# Fitting a nanobody to a helical face of a histidine kinase

The surface this nanobody covers, on a histidine kinase from Lysobacter, is mostly helical. It offers nonpolar patches of methionine, valine and alanine, along with polar side chains and positively charged arginines.

The target, possibly one domain of the protein, is: MSVPLDDATERQWRHGLRNELNVITMAVSTALAMLDHGAEPERIREHLKRAEAGCKRCRTMVMDPRDAAEHP

The 125-residue starting nanobody is: QVQLQESGGGLVQAGGSLRLSCAASGRISSLDNAGWYRQAPGKEREFVATIDSDGEAYYADSVKGRFTISRDNAKNTVYLQMNSLKPEDTAVYYCAALIRVPLGGGRPDREYFYWGQGTQVTVSS

In silico complex, binder last:
Amino acid sequence: MSVPLDDATERQWRHGLRNELNVITMAVSTALAMLDHGAEPERIREHLKRAEAGCKRCRTMVMDPRDAAEHP
Amino acid sequence: QVQLQESGGGLVQAGGSLRLSCAASGRISSLDNAGWYRQAPGKEREFVATIDSDGEAYYADSVKGRFTISRDNAKNTVYLQMNSLKPEDTAVYYCAALIRVPLGGGRPDREYFYWGQGTQVTVSS
């Protein structure tokens, strides 16, 4: 359950969520490029774990929007 | 307040070269993965190149052999050397980086994603 956000908090929430989506996108882009270059699997896994962590943070932000206000 | 600032864009003839720079400023602990993306009119932003913290570089197929990404950690700066430019390379080029930022109060540093503002590269026939 969430309480409606005021405008400033909603902007911070959207900014934080976009930031996490960008973390995910960069991690996935990097992993795909590494795969194409034949990089070691453990290095690829590191970036995929970063993407997974970003997804989990996105889920948390959707369920608890007030935590998004801490993004710089 | 952390910022990324691109420079080096412009107009160039096909076959020419440009060097883009991207400088990170503000209170940062370190620059992790950094890269370049580009967006042509009417298209989605696409991956161009990335460089990890130990300097390993990876490229999109469309730019391999023509573009070189590099970094200078002492200056918190990332470069994109673009050679043998084609009209198809025309786009706004965006720097992107994962940057570890100190939070203070004994808390571990936190990693955030940043975009630069973009710099226009135009390659004429």

Numbering is sequential along each chain, with no antibody scheme. Every structure and effect here comes from computational prediction rather than measurement. Each candidate adds mutations to the best design so far, and all mutations are in the binder, whose three binding loops are CDR1, CDR2 and CDR3.

## The packing surface of the loops

Do Ala57 to Met and Phe113 to Leu affect binding? They seem to: predicted binding weakens sharply. The binder's Phe113 lies against target Asn22, Val23 and Met26, with a backbone hydrogen bond to Asn19, while its Ala57 only grazes target His37. Losing the broad ring may be costly, but the candidate has no reliable placement to inspect.

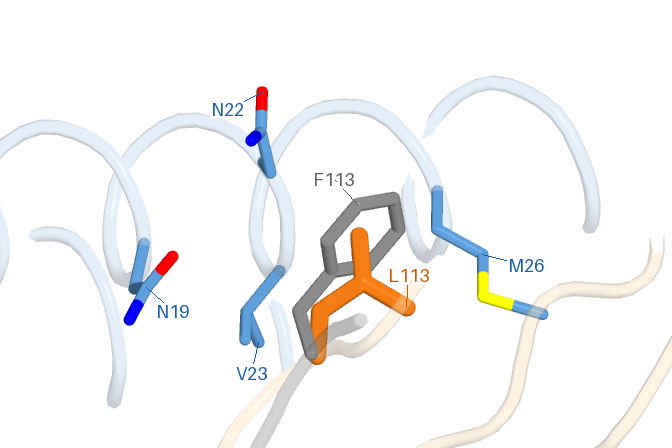
Phe113 to Leu, with the old side chain gray, the new one orange, and target Asn19, Asn22, Val23 and Met26 blue. The close-ups each come from a single predicted structure, whose polar contacts are dashed; the description keeps to bonds found in a majority of the models.

Do Tyr59 to Asn and Asp109 to Ser give the target a stronger partner? Yes, a stronger one is predicted, and both are carried forward. Binder position 59 brushes target His37 before and after, and 109 has no lasting contact either way. The benefit may be indirect: binder Asn33, Glu56 and Tyr58 gain packing against target His47, Arg43 and Ala39 respectively, and binder Asp61 no longer sits near the like charge of target Asp36.

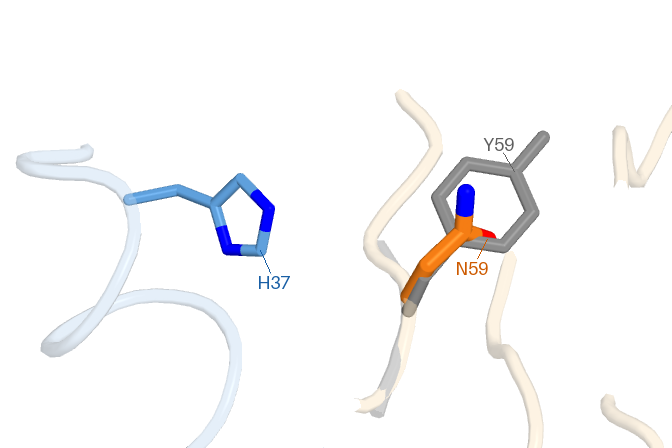
Tyr59 to Asn beside target His37.

What do Tyr58 to Phe, Leu98 to Val and Phe113 to Tyr do to affinity? They lower predicted affinity greatly, leaving no dependable pose. These conservative swaps all alter packing residues: besides Phe113, binder Tyr58 covers target Ala33, Met34, His37 and Ala39, and binder Leu98 meets target Val23, Met26 and Arg50. Any of the three could be responsible.

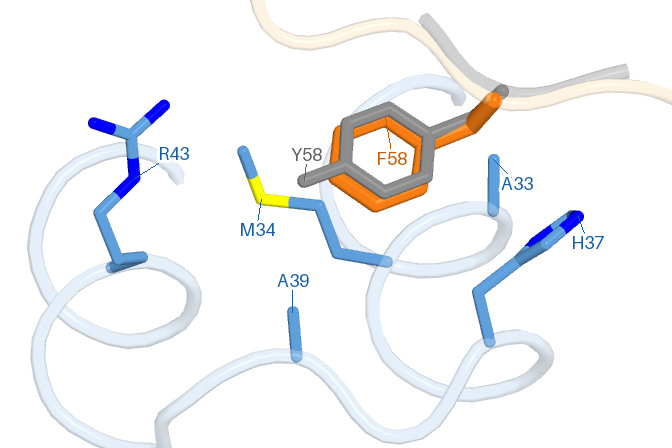
Tyr58 to Phe among target Ala33, Met34, His37, Ala39 and Arg43.

Do Ala34 to Ile and Thr50 to Gln compromise recognition of the target? Yes, modelled recognition suffers badly. Binder Thr50 packs against target Thr30 and hydrogen bonds to it, whereas binder Ala34 hardly reaches target Met26. A longer glutamine may not fit where threonine does, though the new arrangement is uncertain.

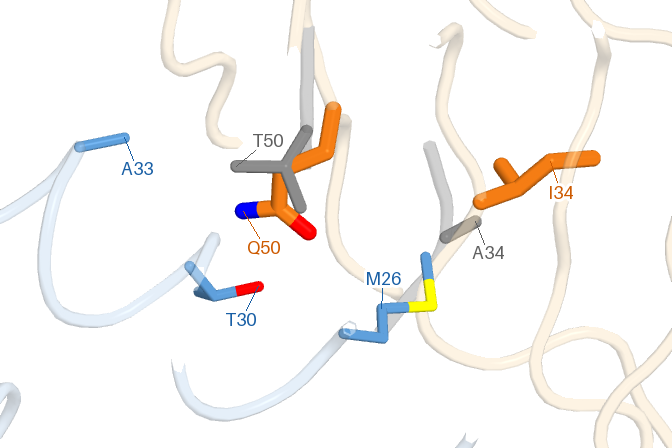
Thr50 to Gln and Ala34 to Ile with target Met26, Thr30 and Ala33.

## CDR3 aromatics and the salt bridges

Do Tyr112 to Trp and Tyr114 to Ala change binding? Apparently so: computed binding weakens. Binder Tyr112 rests on His71 and Pro72 at the target's tail, which Tyr114 also skims. The tryptophan merely brushes target Asn19, and the alanine makes no stable contact. Binder Arg110 also loses a salt bridge to target Glu20, though it escapes the like charge of target Arg57.

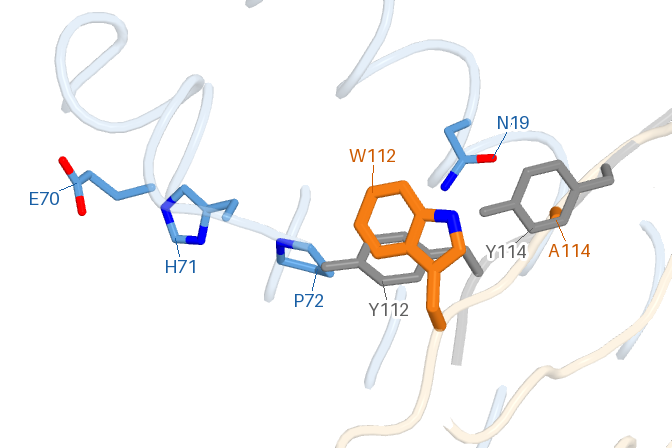
Tyr112 to Trp and Tyr114 to Ala with target Asn19, Glu70, His71 and Pro72.

Would Asp52 to Tyr and Tyr112 to Thr make a stronger partner? No, the prediction is a far weaker one that cannot be placed with confidence. Neutral tyrosine cannot reproduce the salt bridge from binder Asp52 to target Arg43, and threonine offers the target's tail less surface than a ring does. Both losses may contribute.

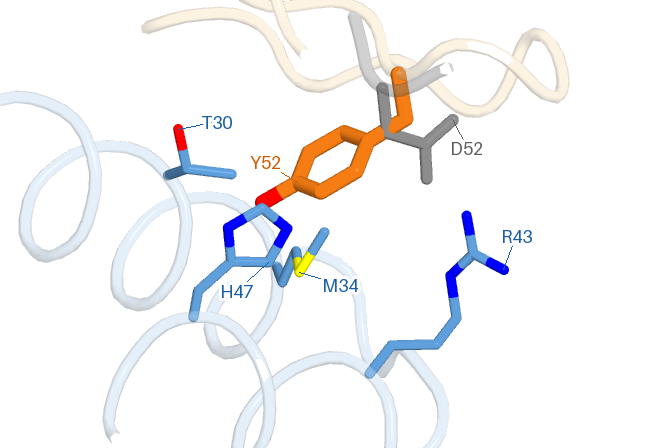
Asp52 to Tyr, laid onto the earlier design's pose, with target Thr30, Met34, Arg43 and His47.

What happens to affinity with Asp32 to Lys and Phe113 to Leu? It is predicted to fall steeply, and no convincing complex emerges. Binder Asp32 pairs with target Arg50, so lysine could turn attraction into repulsion. The Phe113 ring goes too, so the charge reversal cannot be judged alone.

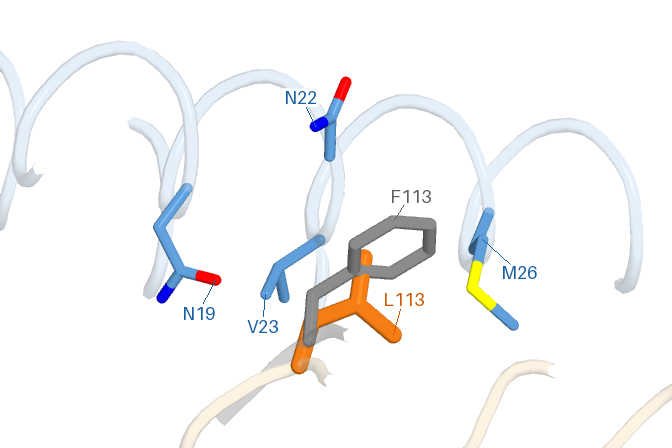
Phe113 to Leu beside target Asn19, Asn22, Val23 and Met26.

## Around the target's methionines and arginines

Do Thr50 to Tyr and Leu98 to Phe impair recognition? Yes, severely, according to the prediction. Both put rings where smaller binder side chains already meet the target, at its Thr30 and around its Val23, Met26 and Arg50. Crowding is plausible, but there is no trustworthy structure to confirm it.

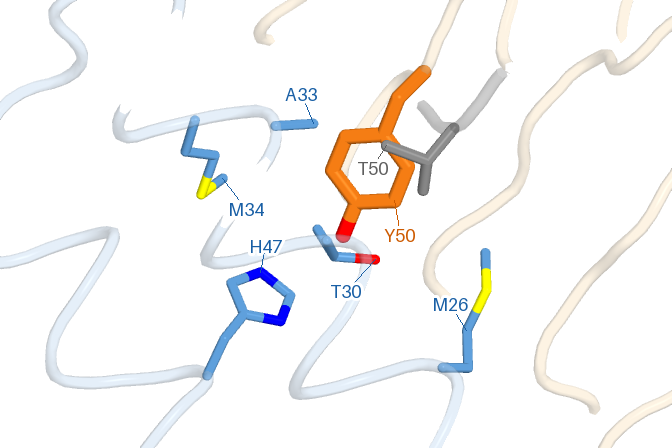
Thr50 to Tyr with target Met26, Thr30, Ala33, Met34 and His47.

Do Tyr58 to Phe and Phe113 to Thr influence binding? They seem to: modelled binding is much weaker, and the pose is unresolved. Binder position 58 loses only a hydroxyl, while 113 trades its ring against target Val23 and Met26 for a small polar group. The second is the larger chemical change, but neither is tested alone.

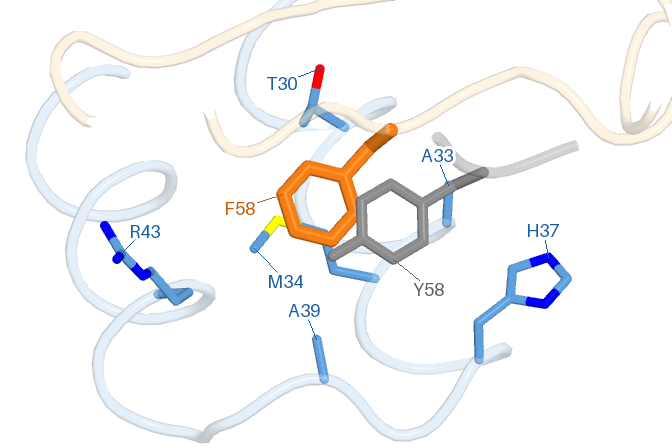
Tyr58 to Phe with target Thr30, Ala33, Met34, His37, Ala39 and Arg43.

Does the target gain a stronger partner from Asp54 to Trp, Leu98 to Glu and Glu111 to Trp? No, a much weaker one is expected, with no clear binding position. Binder Asp54 and Glu111 form salt bridges to target Arg43 and Arg50 respectively, which tryptophan cannot do. Glutamate at 98 may also bring charge against nonpolar target Val23 and Met26.

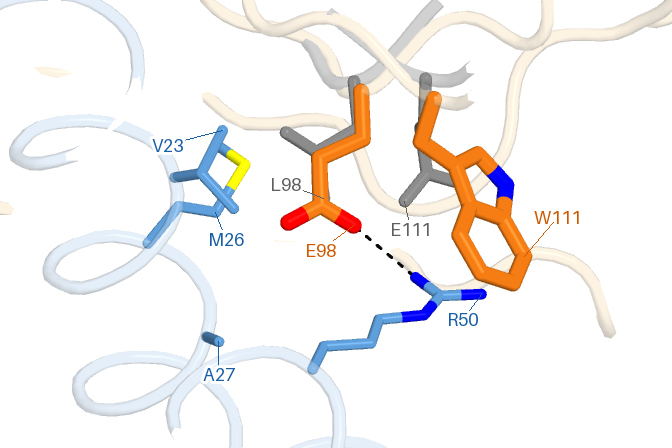
Leu98 to Glu and Glu111 to Trp with target Val23, Met26, Ala27 and Arg50.

How does affinity respond to Arg110 to Gln and Phe113 to Leu? Computed affinity drops a long way. Binder Arg110 has mixed contacts, bridging to target Glu20 while lying near positive target Arg57. Glutamine gives up that charge just as leucine gives up the ring at 113, and the resulting complex is too uncertain to interpret.

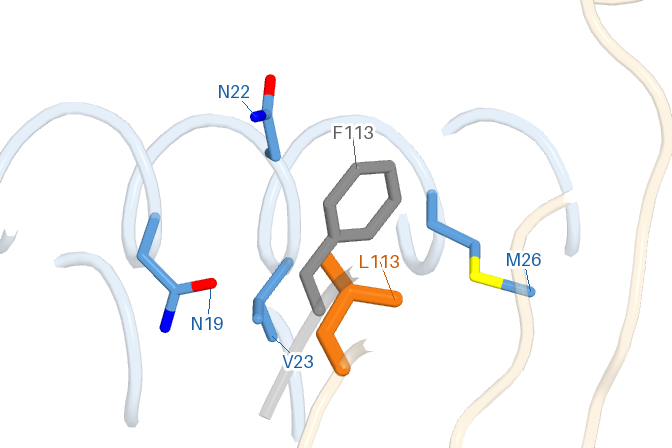
Phe113 to Leu and target residues Asn19, Asn22, Val23 and Met26.

Is recognition compromised by Gly35 to Asp and Tyr58 to Arg? Yes, predicted recognition is far poorer, without a settled pose. Binder Gly35 just touches target Met26, and binder Tyr58 spans the patch around target Met34. Both mutations introduce charge near nonpolar surface, which probably offers little in return for displaced water.

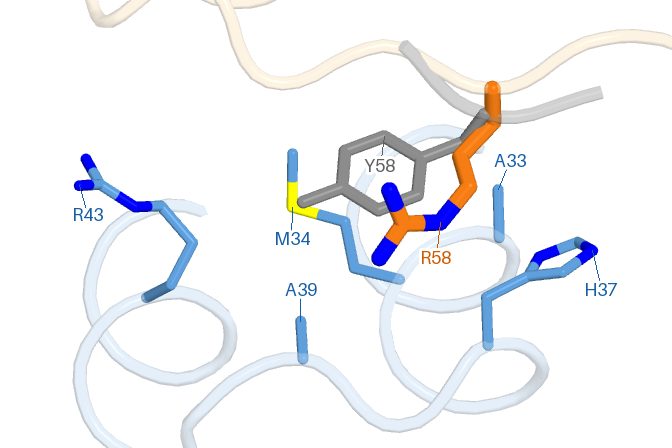
Tyr58 to Arg among target Ala33, Met34, His37, Ala39 and Arg43.

Do Ala34 to Trp and Ala97 to Tyr affect binding? They seem to: predicted binding improves, and both are kept. Direct contacts do not explain it, since the tryptophan only grazes target Met26, as both alanines did, and the tyrosine has no steady contact.

The bulky pair may instead adjust how the binder sits. Binder Asn33 and Tyr37 gain hydrogen bonds to target Arg50 and Ser29 respectively. In exchange, binder Asn33 and Thr50 lose theirs to target Thr30, Asn33 leaves target His47, and binder Asp61 again approaches target Asp36.

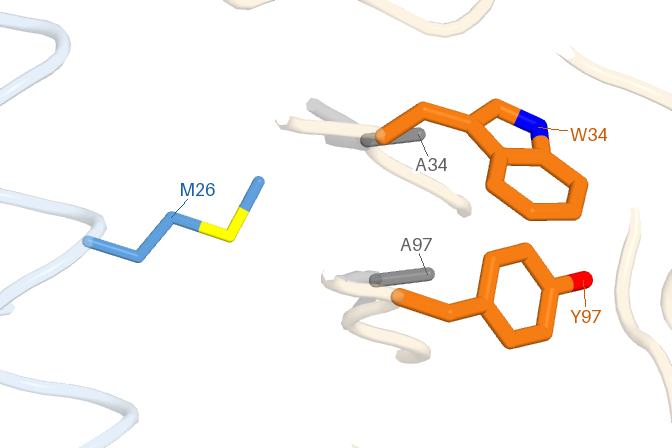
Ala34 to Trp and Ala97 to Tyr with target Met26.

## CDR1 and the edges of the interface

Do Asp32 to Glu and Pro108 to Asn make a stronger partner? No, the modelled partner is weaker. In the best design so far, Asp32 no longer holds a steady target contact. The longer glutamate packs against target Arg50 and forms a salt bridge with it, and binder Leu98 gains packing there too. These gains do not explain the decline. Binder position 108 has no persistent contact either way, but losing proline may loosen CDR3.

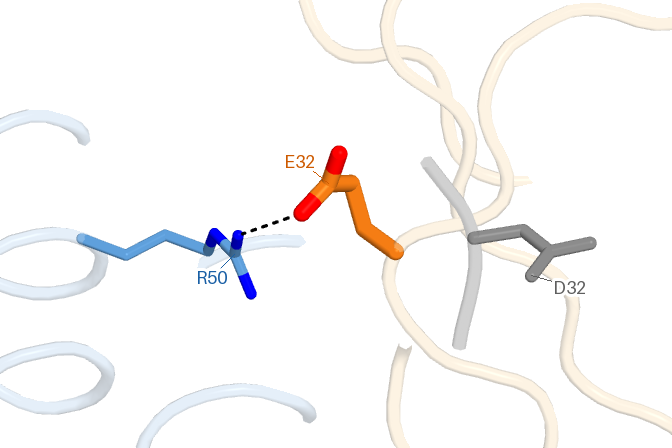
Asp32 to Glu beside target Arg50.

What do Ser29 to Phe, Asp32 to Glu and Tyr112 to Arg do to affinity? They raise predicted affinity, and all three are carried forward. Binder Glu32 and Leu98 again engage target Arg50, and binder Asn33 now packs against target Met26. The binder's position 29 makes no lasting contact before or after. Its Tyr112 by now only brushes target Asn19, and arginine lightly touches that residue and target Pro72. Since Glu32 also appears in a weaker candidate, the credit belongs to the combination.

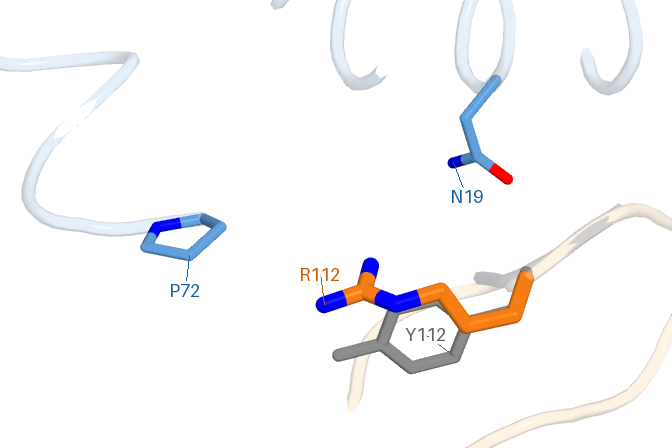
Tyr112 to Arg with target Asn19 and Pro72.

Do Glu32 to Tyr, Glu56 to Lys and Phe113 to Leu compromise recognition? Yes, computed recognition deteriorates greatly, and no reliable pose remains. The binder loses an acidic partner for target Arg50, gains a positive charge near target Arg43 and gives up its ring against target Met26. Each could hurt.

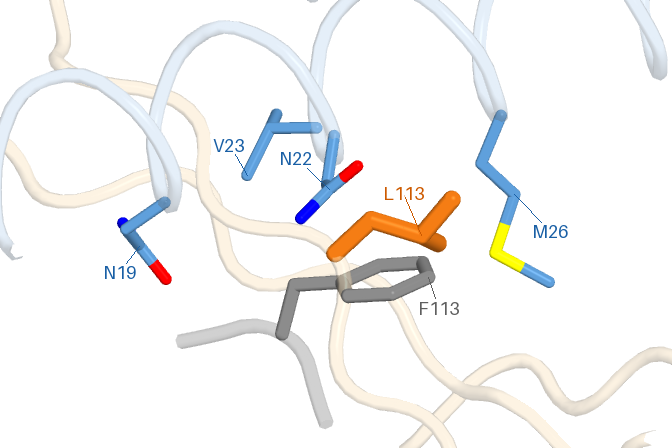
Phe113 to Leu, laid onto the earlier design's pose, with target Asn19, Asn22, Val23 and Met26.

Do Glu56 to Lys and Phe113 to Leu affect binding when binder Glu32 stays? They appear to: predicted binding is again far weaker. Lysine skims target Arg43 as glutamate did, and leucine keeps the backbone hydrogen bond to target Asn19 and the packing against Asn22 and Met26.

The losses lie elsewhere. Binder Glu32 stops packing against target Arg50, and binder Asn33 and Tyr37 lose their hydrogen bonds to target Arg50 and Ser29. This suggests that a mutation can keep its own contacts while disturbing the wider fit.

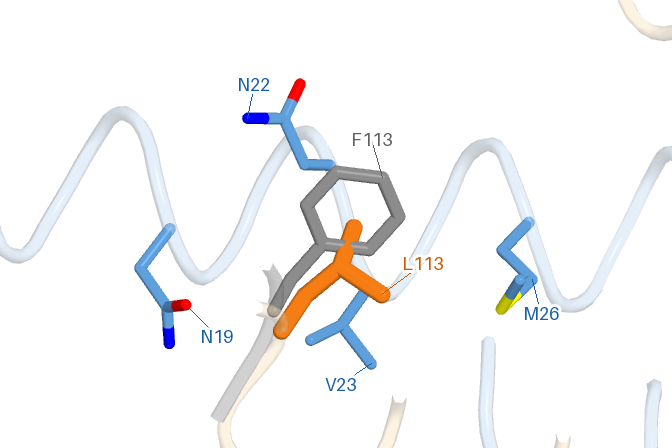
Phe113 to Leu with target Asn19, Asn22, Val23 and Met26.

## The whole interface

The best design overall carries Ser29 to Phe, Asp32 to Glu, Ala34 to Trp, Tyr59 to Asn, Ala97 to Tyr, Asp109 to Ser and Tyr112 to Arg. It is predicted to bind far better than the start, with a confidently modelled interface.

Its sequence is: QVQLQESGGGLVQAGGSLRLSCAASGRIFSLENWGWYRQAPGKEREFVATIDSDGEAYNADSVKGRFTISRDNAKNTVYLQMNSLKPEDTAVYYCAYLIRVPLGGGRPSRERFYWGQGTQVTVSS

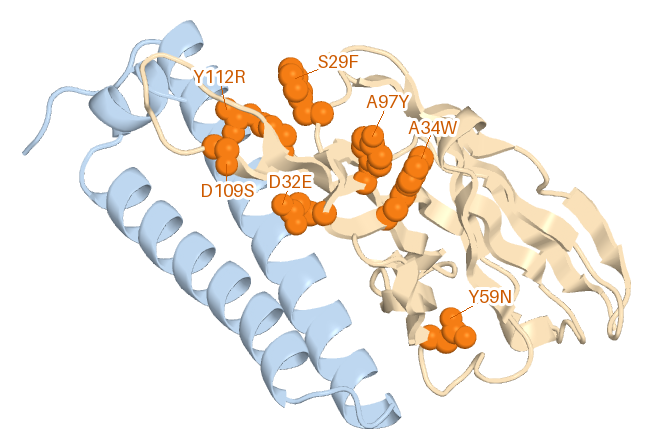
The final complex, with the target pale blue, the binder pale orange and side chains that differ from the start as orange spheres.

The predictions favor acidic side chains facing the target's arginines. Binder Asp52 and Asp54 pair with target Arg43, binder Glu32 with target Arg50, and binder Glu111 with target Arg50 and Arg57.

Along the helical surface, they favor aromatic packing: binder Phe113 on target Asn22 and Met26, and binder Tyr58 on target Met34, His37 and Ala39. The nanobody's framework adds the rings of Tyr37, Phe47 and Trp115. Its smaller Thr50 and Leu98 fit against target Thr30 and Arg50, while its Asn33 and Tyr37 supply hydrogen bonds.

They argue against removing those acids, adding charge beside the nonpolar patches, or replacing binder Thr50, Tyr58, Leu98 or Phe113. Every candidate altering one of these four fares far worse, although always with other mutations present. The predicted gains come from combinations at positions with little or no direct target contact. Such changes do not always help, but the predictions favor exploring there while keeping the main packing residues and the salt bridges to the target's arginines.